The target was a cupin type-2 domain-containing protein from Alphaproteobacteria, or possibly one domain of it. The site combined strand residues near its N-terminus and elsewhere in the fold with neighboring loops, including a stretch near the C-terminus. The binder was a nanobody, numbered here sequentially along its chain rather than by an antibody scheme. All structures and binding effects below were computed, not measured.

Target sequence: MIGIAEIAPNVSIGRHTHPGPESGYLIEGGFELLIDGEAPRMLKAGDSYKVPPRTVHDAKTGPEGAKVIATYVVEKGQPIASPAK

Starting nanobody: QVQLVESVGGLVQPGDSLRLSCAASGPTFNDLLIAWFRQVPGKEREFVSHISWNGFKFYADSVEGRFTISRDSAKRTVYLQMNTLAPEDTAAYYCAAVKDPGGYTFEAEEYDSWGQGTLVTVSS

Computed backbone of the complex, before any changes:
Amino acid sequence: MIGIAEIAPNVSIGRHTHPGPESGYLIEGGFELLIDGEAPRMLKAGDSYKVPPRTVHDAKTGPEGAKVIATYVVEKGQPIASPAK
Amino acid sequence: QVQLVESVGGLVQPGDSLRLSCAASGPTFNDLLIAWFRQVPGKEREFVSHISWNGFKFYADSVEGRFTISRDSAKRTVYLQMNTLAPEDTAAYYCAAVKDPGGYTFEAEEYDSWGQGTLVTVSS
């Protein structure tokens, strides 16, 4: 699944996982990417990122929000995103 | 449970715009992930866009830049603004919802509630 995410300013998506890998490219704005087991990354327009399968992560946007081209490897019969602690 | 009612679709010309609405009734509107799907006869439903209660929006790449999803919580309504319509956008459009999903999904079978569908025809 390839598509475009638009995230409002100053929003946390919430800690979650995907069954497959996620890859993304920031078109506009920025966010802090929080992947469990890794140092926080501040991303801005032009940056790309990857999240391994079933890895807990969160994204927190700044005052400009974010627009992201995102690609997900989906699994039939499973939600693309599941909340995590 | 949640009931969804789409606005009337229409017959339009290439390049035209059309705005669809999806009115939701029942409890828990603010907990819903609400999506639009479309279906051409003989094909499976195709994900178009969804919007979560906190304003996270997602668009299929085929409609990005042309379609905009939005919500009005006071009116309990989600809108799909469709601009620059082309013949390939001709389909039955359905709104769908899932309560307290704990996540989000592009798969039609994950959505619990469906509207009856509304036909959008873009002449060729």

At the start, the binder's CDR2 loop lay along the target's N-terminal strand, making backbone hydrogen bonds with target I4 and E6. CDR3 met target Y72, I80 and A81. From the framework, F47 touched target M1 and E64 formed a salt bridge with target K67. Changes always refer to the binder, and the starting design was the first running best.

The first candidate was K57I+Y104M. In CDR2, K57 had a backbone hydrogen bond with target E6. In CDR3, Y104 hydrogen-bonded to target Y72 and lay against I80 and A81, bonding to their backbone too. This variant was predicted to bind about as well as the running best, which stayed. I57 kept the backbone bond and added packing against target E6, while M104 touched target Y72 and I80 without hydrogen bonds. Nonpolar contact may have compensated for the lost bonds.

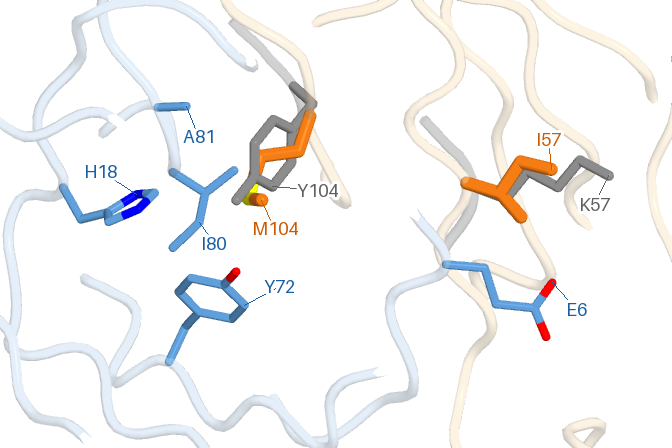
K57I+Y104M near target E6, Y72 and I80, with old side chains gray, new ones orange and target residues blue. Only one of the repeated predictions is pictured each time, with dashes for its possible hydrogen bonds; the description keeps to bonds found in a majority of the models.

In F56L+Y104F, the same tyrosine changed along with CDR2's F56, which rested against target A5, I7 and I13. Per the model, binding moved neither up nor down. L56 reached only target I7, F104 met target H18 and Y72, and binder F58 lost target M1. Neither the large ring at 56 nor the hydroxyl at 104 seemed essential.

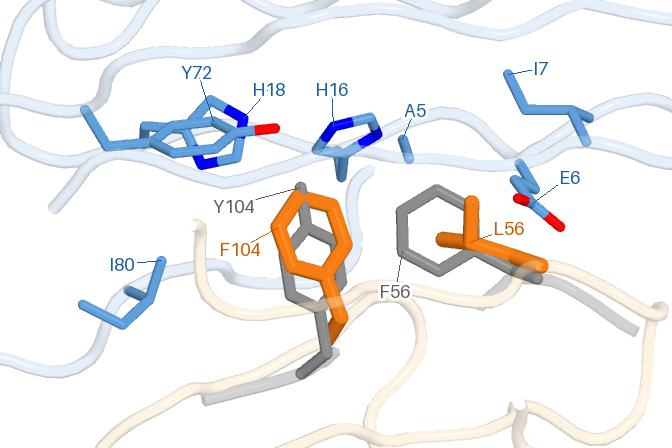
F56L+Y104F near target A5, I7, H18 and Y72.

Next came F58Y+P101L+Y104L. CDR2's F58 covered target M1, G3, I4, A5 and Y72, CDR3's P101 had no lasting contact, and Y104 held its original partners. The combination appeared detrimental to predicted binding. Y58 kept its neighbors and added hydrogen bonds to the backbone of target G3 and A70. L101 grazed target P83, and L104 kept the backbone bonds but lost target Y72. Burying a hydroxyl costs favorable contact with water, which the new bonds may not have repaid, although no single change could be blamed.

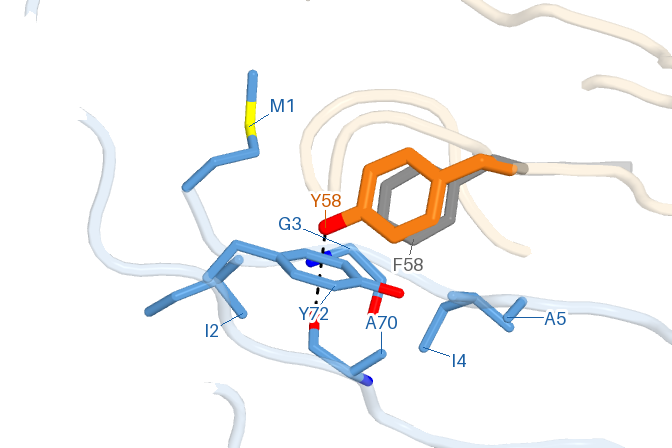
F58Y near target G3, A5, A70 and Y72.

G102Y+Y104L+T105N lay wholly within CDR3. Beside Y104 and its hydrogen bonds, G102 only brushed target A81, S82 and P83, and T105 brushed P79 and I80. The result was a tighter predicted binder and became the running best. Y102 spread across target G14, H16, A81, S82 and P83 and hydrogen-bonded to the backbone of R15. L104 lay against target Y72 and I80, and N105 against I80. A ring filling space that glycine had left empty was the likeliest explanation, though its effect was not isolated.

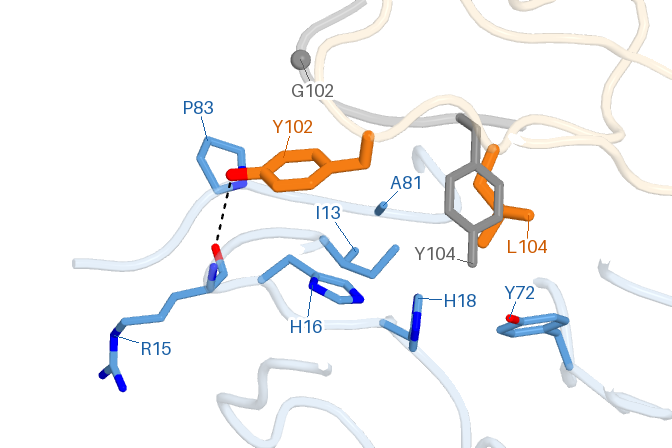
G102Y+Y104L near target R15, H16, Y72 and P83, with the old binder laid onto the new pose.

On that background, T28S+Y59V changed a CDR1 residue with no regular target contact and a CDR2 tyrosine that bonded to the backbone of target I4 and leaned on E6. The variant was no different from the running best in predicted binding and was not kept. S28 remained uninvolved, and V59 preserved the backbone bond but lost target E6. Binder F58 gained target I2, while E64 lost its salt bridge. The backbone at 59 may have mattered more than the ring.

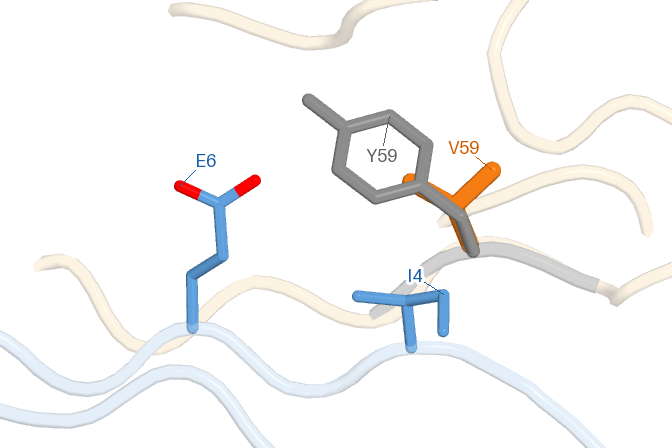
Y59V near target I4 and E6.

F56L+Y102K replaced F56, now touching target A5 and I7, and the tyrosine that bridged the target's H16 and P83 loops. Modelled binding moved downward. L56 again met only target I7, K102 retained just P83, and binder L104 lost target I80, though E110 gained P79. Since F56L had been tolerated in an earlier pairing, suspicion fell on the lysine, a flexible, charged substitute for a broad ring.

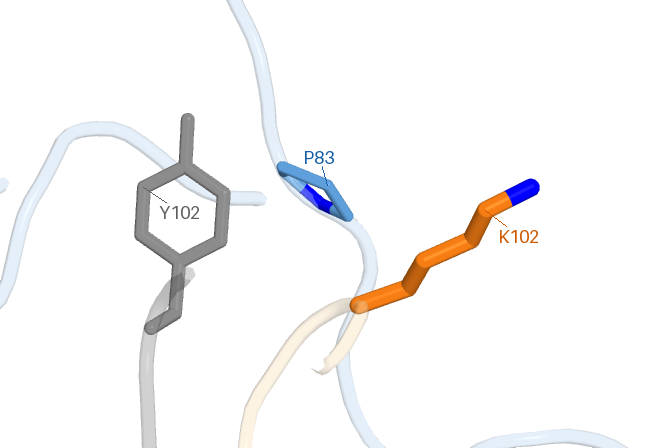
Y102K near target P83, with the old binder laid onto the new pose.

N54R+F58M+Y59H altered CDR2, where N54 skimmed target V11, F58 covered the strand and Y72, and Y59 held I4 and E6. The set appeared strongly detrimental in the prediction. R54 gained hydrogen bonds to the backbone of target S12 and I13, but M58 lost M1 and I4, and H59 kept only its backbone bond. New polar bonds at the edge apparently could not offset thinner packing in the center.

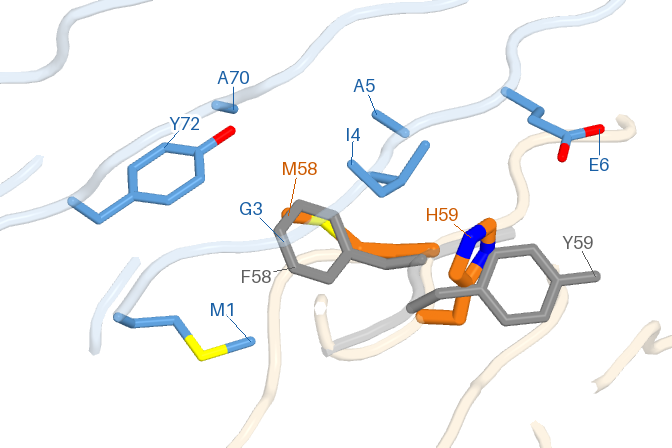
F58M+Y59H near target M1, I4, E6 and Y72.

F58N+Y102R exchanged the ring over the target's N-terminal strand and the ring between its loops. The result was predicted to be a far looser binder than the running best. The model could not place it reliably, so its contacts were unknown. Putting polar groups in place of both broad aromatic surfaces plausibly removed the main anchors.

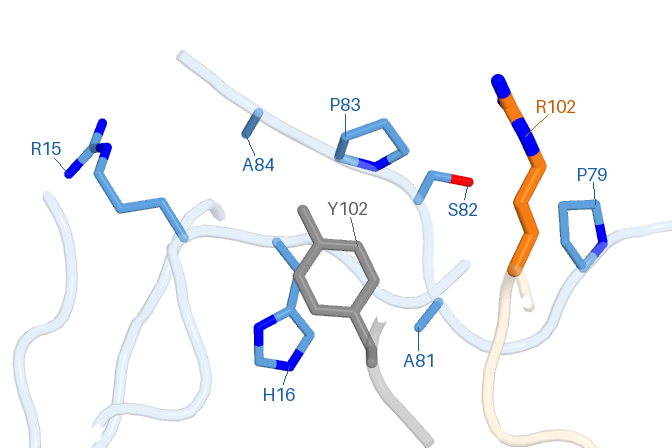
Y102R near target R15, H16 and P83, with the variant laid onto the earlier design's pose.

In F56V+K57L, the outgoing phenylalanine touched target A5 and I7, and the lysine bonded through its backbone to target E6. This variant was a stronger predicted binder and became the running best. V56 touched target I7, L57 kept the backbone bond, and binder G55 gained one with target A8. Valine favors extended backbone shapes, so it may have helped CDR2 pair further along the target strand, but the leucine could have contributed as well.

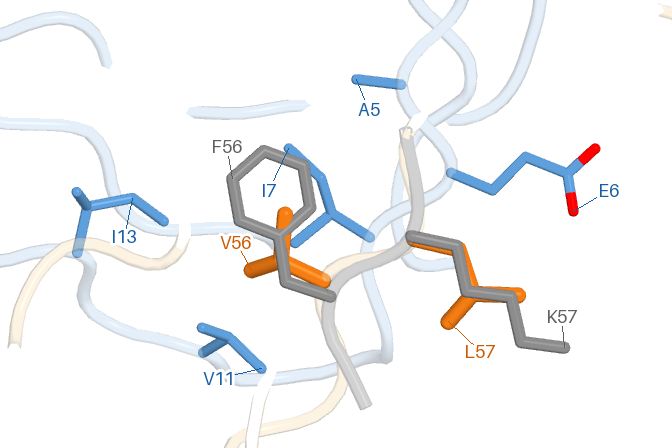
F56V+K57L near target A5, E6 and I7.

F58Y+Y59V+P101L was built on this new design. F58 and Y59 still lay along the target strand, and P101 just reached target I13. Per the model, binding fell sharply, and no dependable bound arrangement emerged. Y59V had been tolerated earlier, which pointed toward F58Y or P101L, both shared with a previous weaker candidate.

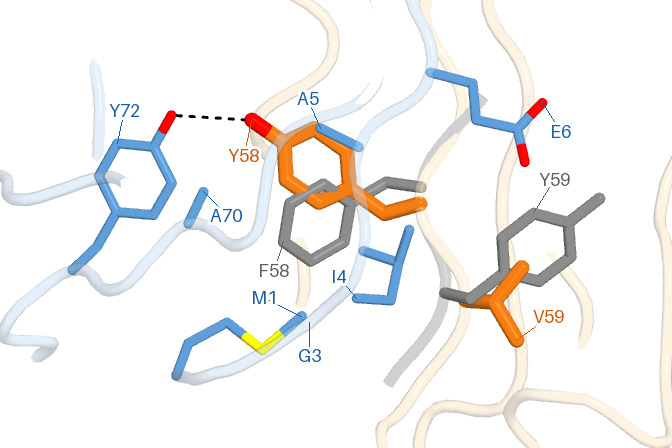
F58Y+Y59V near target G3, I4, E6 and Y72.

V56F+F58Y+Y59V restored the ring where valine touched target I7, and again changed the residues covering target M1, I4, E6 and Y72. It appeared severely detrimental to computed binding, and the binder's position was again uncertain. P101 was intact here, so its replacement was not needed for such a drop. The hydroxyl at 58 remained a suspect, as did undoing the valine.

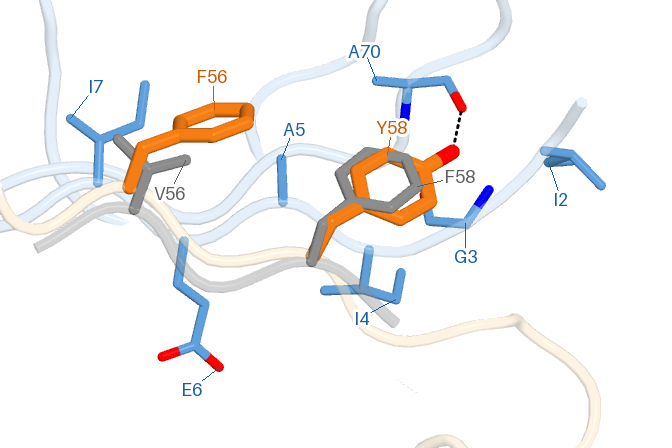
V56F+F58Y near target G3, A5, I7 and A70.

L57K+F58Y changed the leucine bonded to the backbone of target E6 and the broadly engaged phenylalanine beside it. The model gave a much looser binder than the running best. K57 kept the backbone bond. Y58 hydrogen-bonded to target Y72 and touched A5, but lost M1, G3 and I4. Binder L104 gained target A81, while CDR3's E109 lost a salt bridge with target K76. Satisfying the hydroxyl may have drawn the ring off its nonpolar seat.

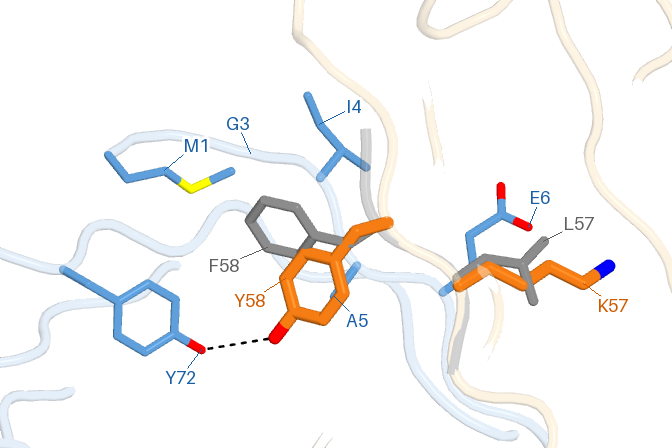
L57K+F58Y near target M1, A5, E6 and Y72.

N54Y+L104Y+N105W enlarged three side chains. N54 lightly touched target A8, V11 and S12, L104 sat against Y72 and I80, and N105 by now only grazed I80. The variant was predicted to be a far weaker binder. None of the new rings made more than glancing contact, and binder Y102 lost target G14, A81 and its bond to R15. Tyrosine had fitted at 104 when 102 was glycine, so the added bulk probably crowded the remodelled CDR3.

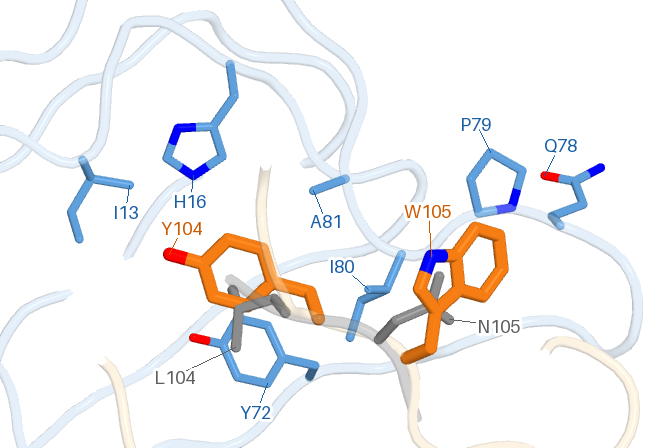
L104Y+N105W near target Y72, I80 and A81.

N54S+G55V+V56S changed the peripheral N54, the glycine bonded to target A8 and the valine against target I7. Predicted binding moved steeply downward, with no trustworthy pose to inspect. Glycine can adopt backbone angles that valine cannot, and serine offers little to an isoleucine, so either change might have undone this end of the strand pairing.

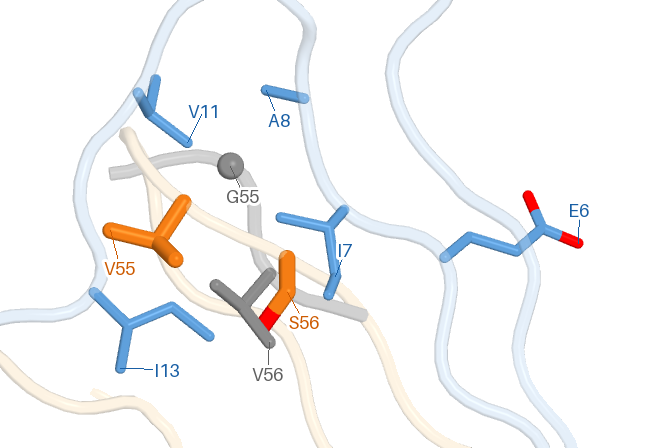
G55V+V56S near target I7, A8 and V11.

F58Y+E110N paired the change at the central ring with one at a CDR3 glutamate that skimmed target G77, Q78 and P79. It appeared detrimental to modelled binding. N110 gained a hydrogen bond to the backbone of target Q78, but Y58 lost target M1 and G3, and binder E109 lost its salt bridge. Every candidate containing F58Y had scored below its running best, suggesting a poor fit for the hydroxyl, although it was never tried alone.

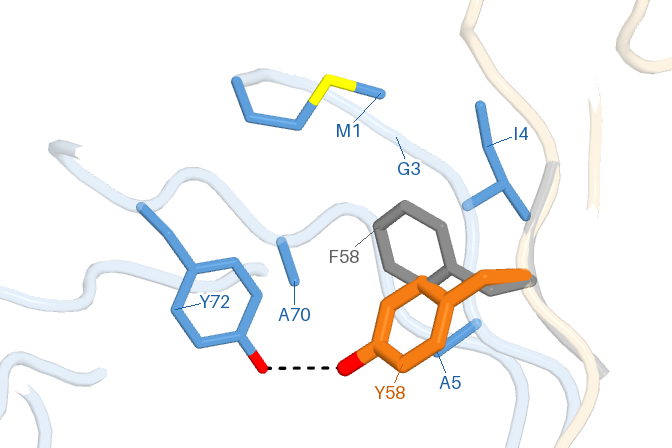
F58Y near target M1, G3, A5 and Y72.

Y59L+Y102D+L104I replaced residues touching, respectively, target I4 and E6, the loop surfaces from I13 to H16 and A81 to P83, and Y72 and I80. The result was a looser predicted binder. L59 kept its backbone bond, D102 merely brushed target R15 and H16, and I104 held only Y72. Binder L57 gained packing against target E6, but the E64 and E109 salt bridges disappeared. Like lysine, aspartate seemed unable to replace the ring's surface at 102.

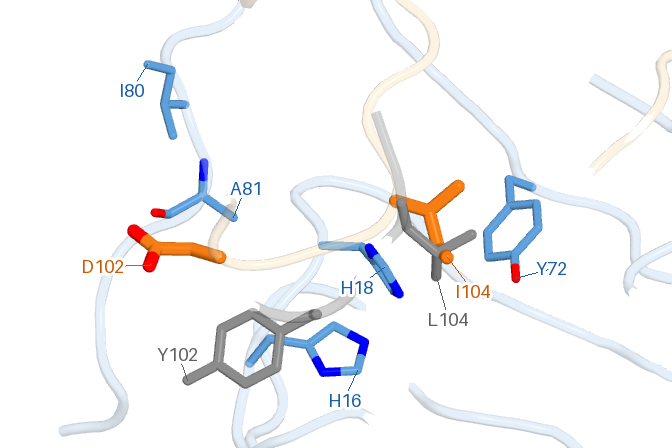
Y102D+L104I near target H16, Y72 and I80, with the old binder laid onto the new pose.

N30D+L57K+E110D changed a CDR1 residue that stayed clear of the target, the leucine bonded to target E6 and the glutamate near target Q78. The variant was a weaker predicted binder than the running best. Neither aspartate made steady contact and K57 kept its backbone bond, while binder E109 again lost target K76. That lost salt bridge may have mattered, but the changed residues' own contacts explained little.

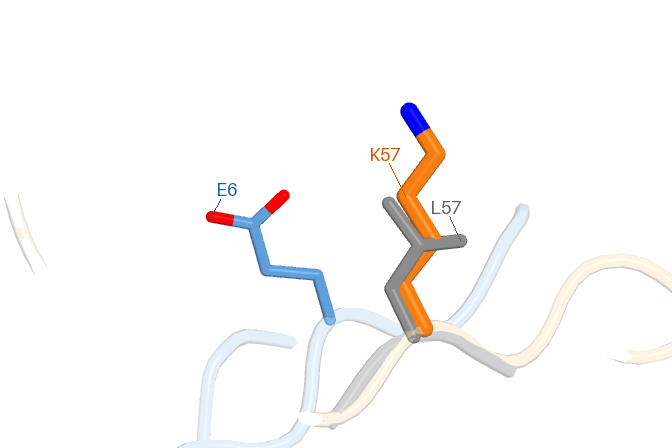
L57K near target E6.

The best design overall carried F56V+K57L+G102Y+Y104L+T105N. It was predicted to bind far better than the start, with moderate confidence in the modelled interface.

Final nanobody: QVQLVESVGGLVQPGDSLRLSCAASGPTFNDLLIAWFRQVPGKEREFVSHISWNGVLFYADSVEGRFTISRDSAKRTVYLQMNTLAPEDTAAYYCAAVKDPYGLNFEAEEYDSWGQGTLVTVSS

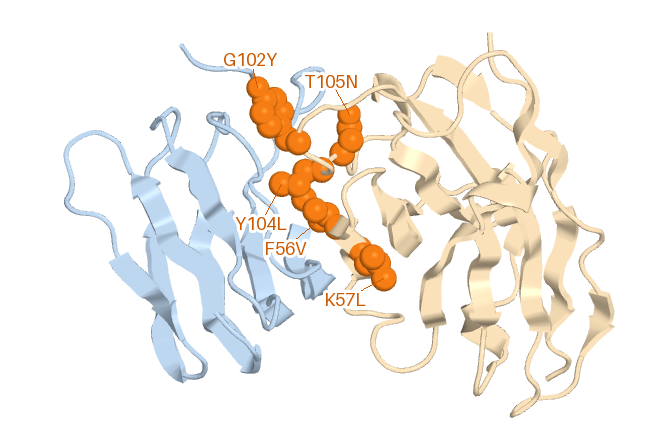
The whole final complex, with the target pale blue, the binder pale orange and side chains that differ from the start as orange spheres.

The predictions favored a binder that paired its backbone with target I2, I4, E6 and A8, through D61, Y59, L57 and G55 respectively. Along that stretch they favored glycine at 55, compact nonpolar residues at 56 and 57, and above all phenylalanine at 58, covering target M1, G3, I4, A5 and Y72. Position 59 seemed more forgiving. In CDR3 they favored tyrosine at 102 between the target's loops and leucine at 104 against target Y72 and I80. Binder F47 and F106, never varied, covered target M1, while acidic E64 met target K67 and E44 and E109 met target K76.

Because changes always came in groups, the cautions were inferences too. The predictions disfavored tyrosine, methionine or asparagine at 58, charged residues at 102, extra bulk at 104 and 105 beside Y102, and replacing the glycine and valine at 55 and 56 together. Added hydrogen bonds did not rescue candidates that gave up the central nonpolar packing.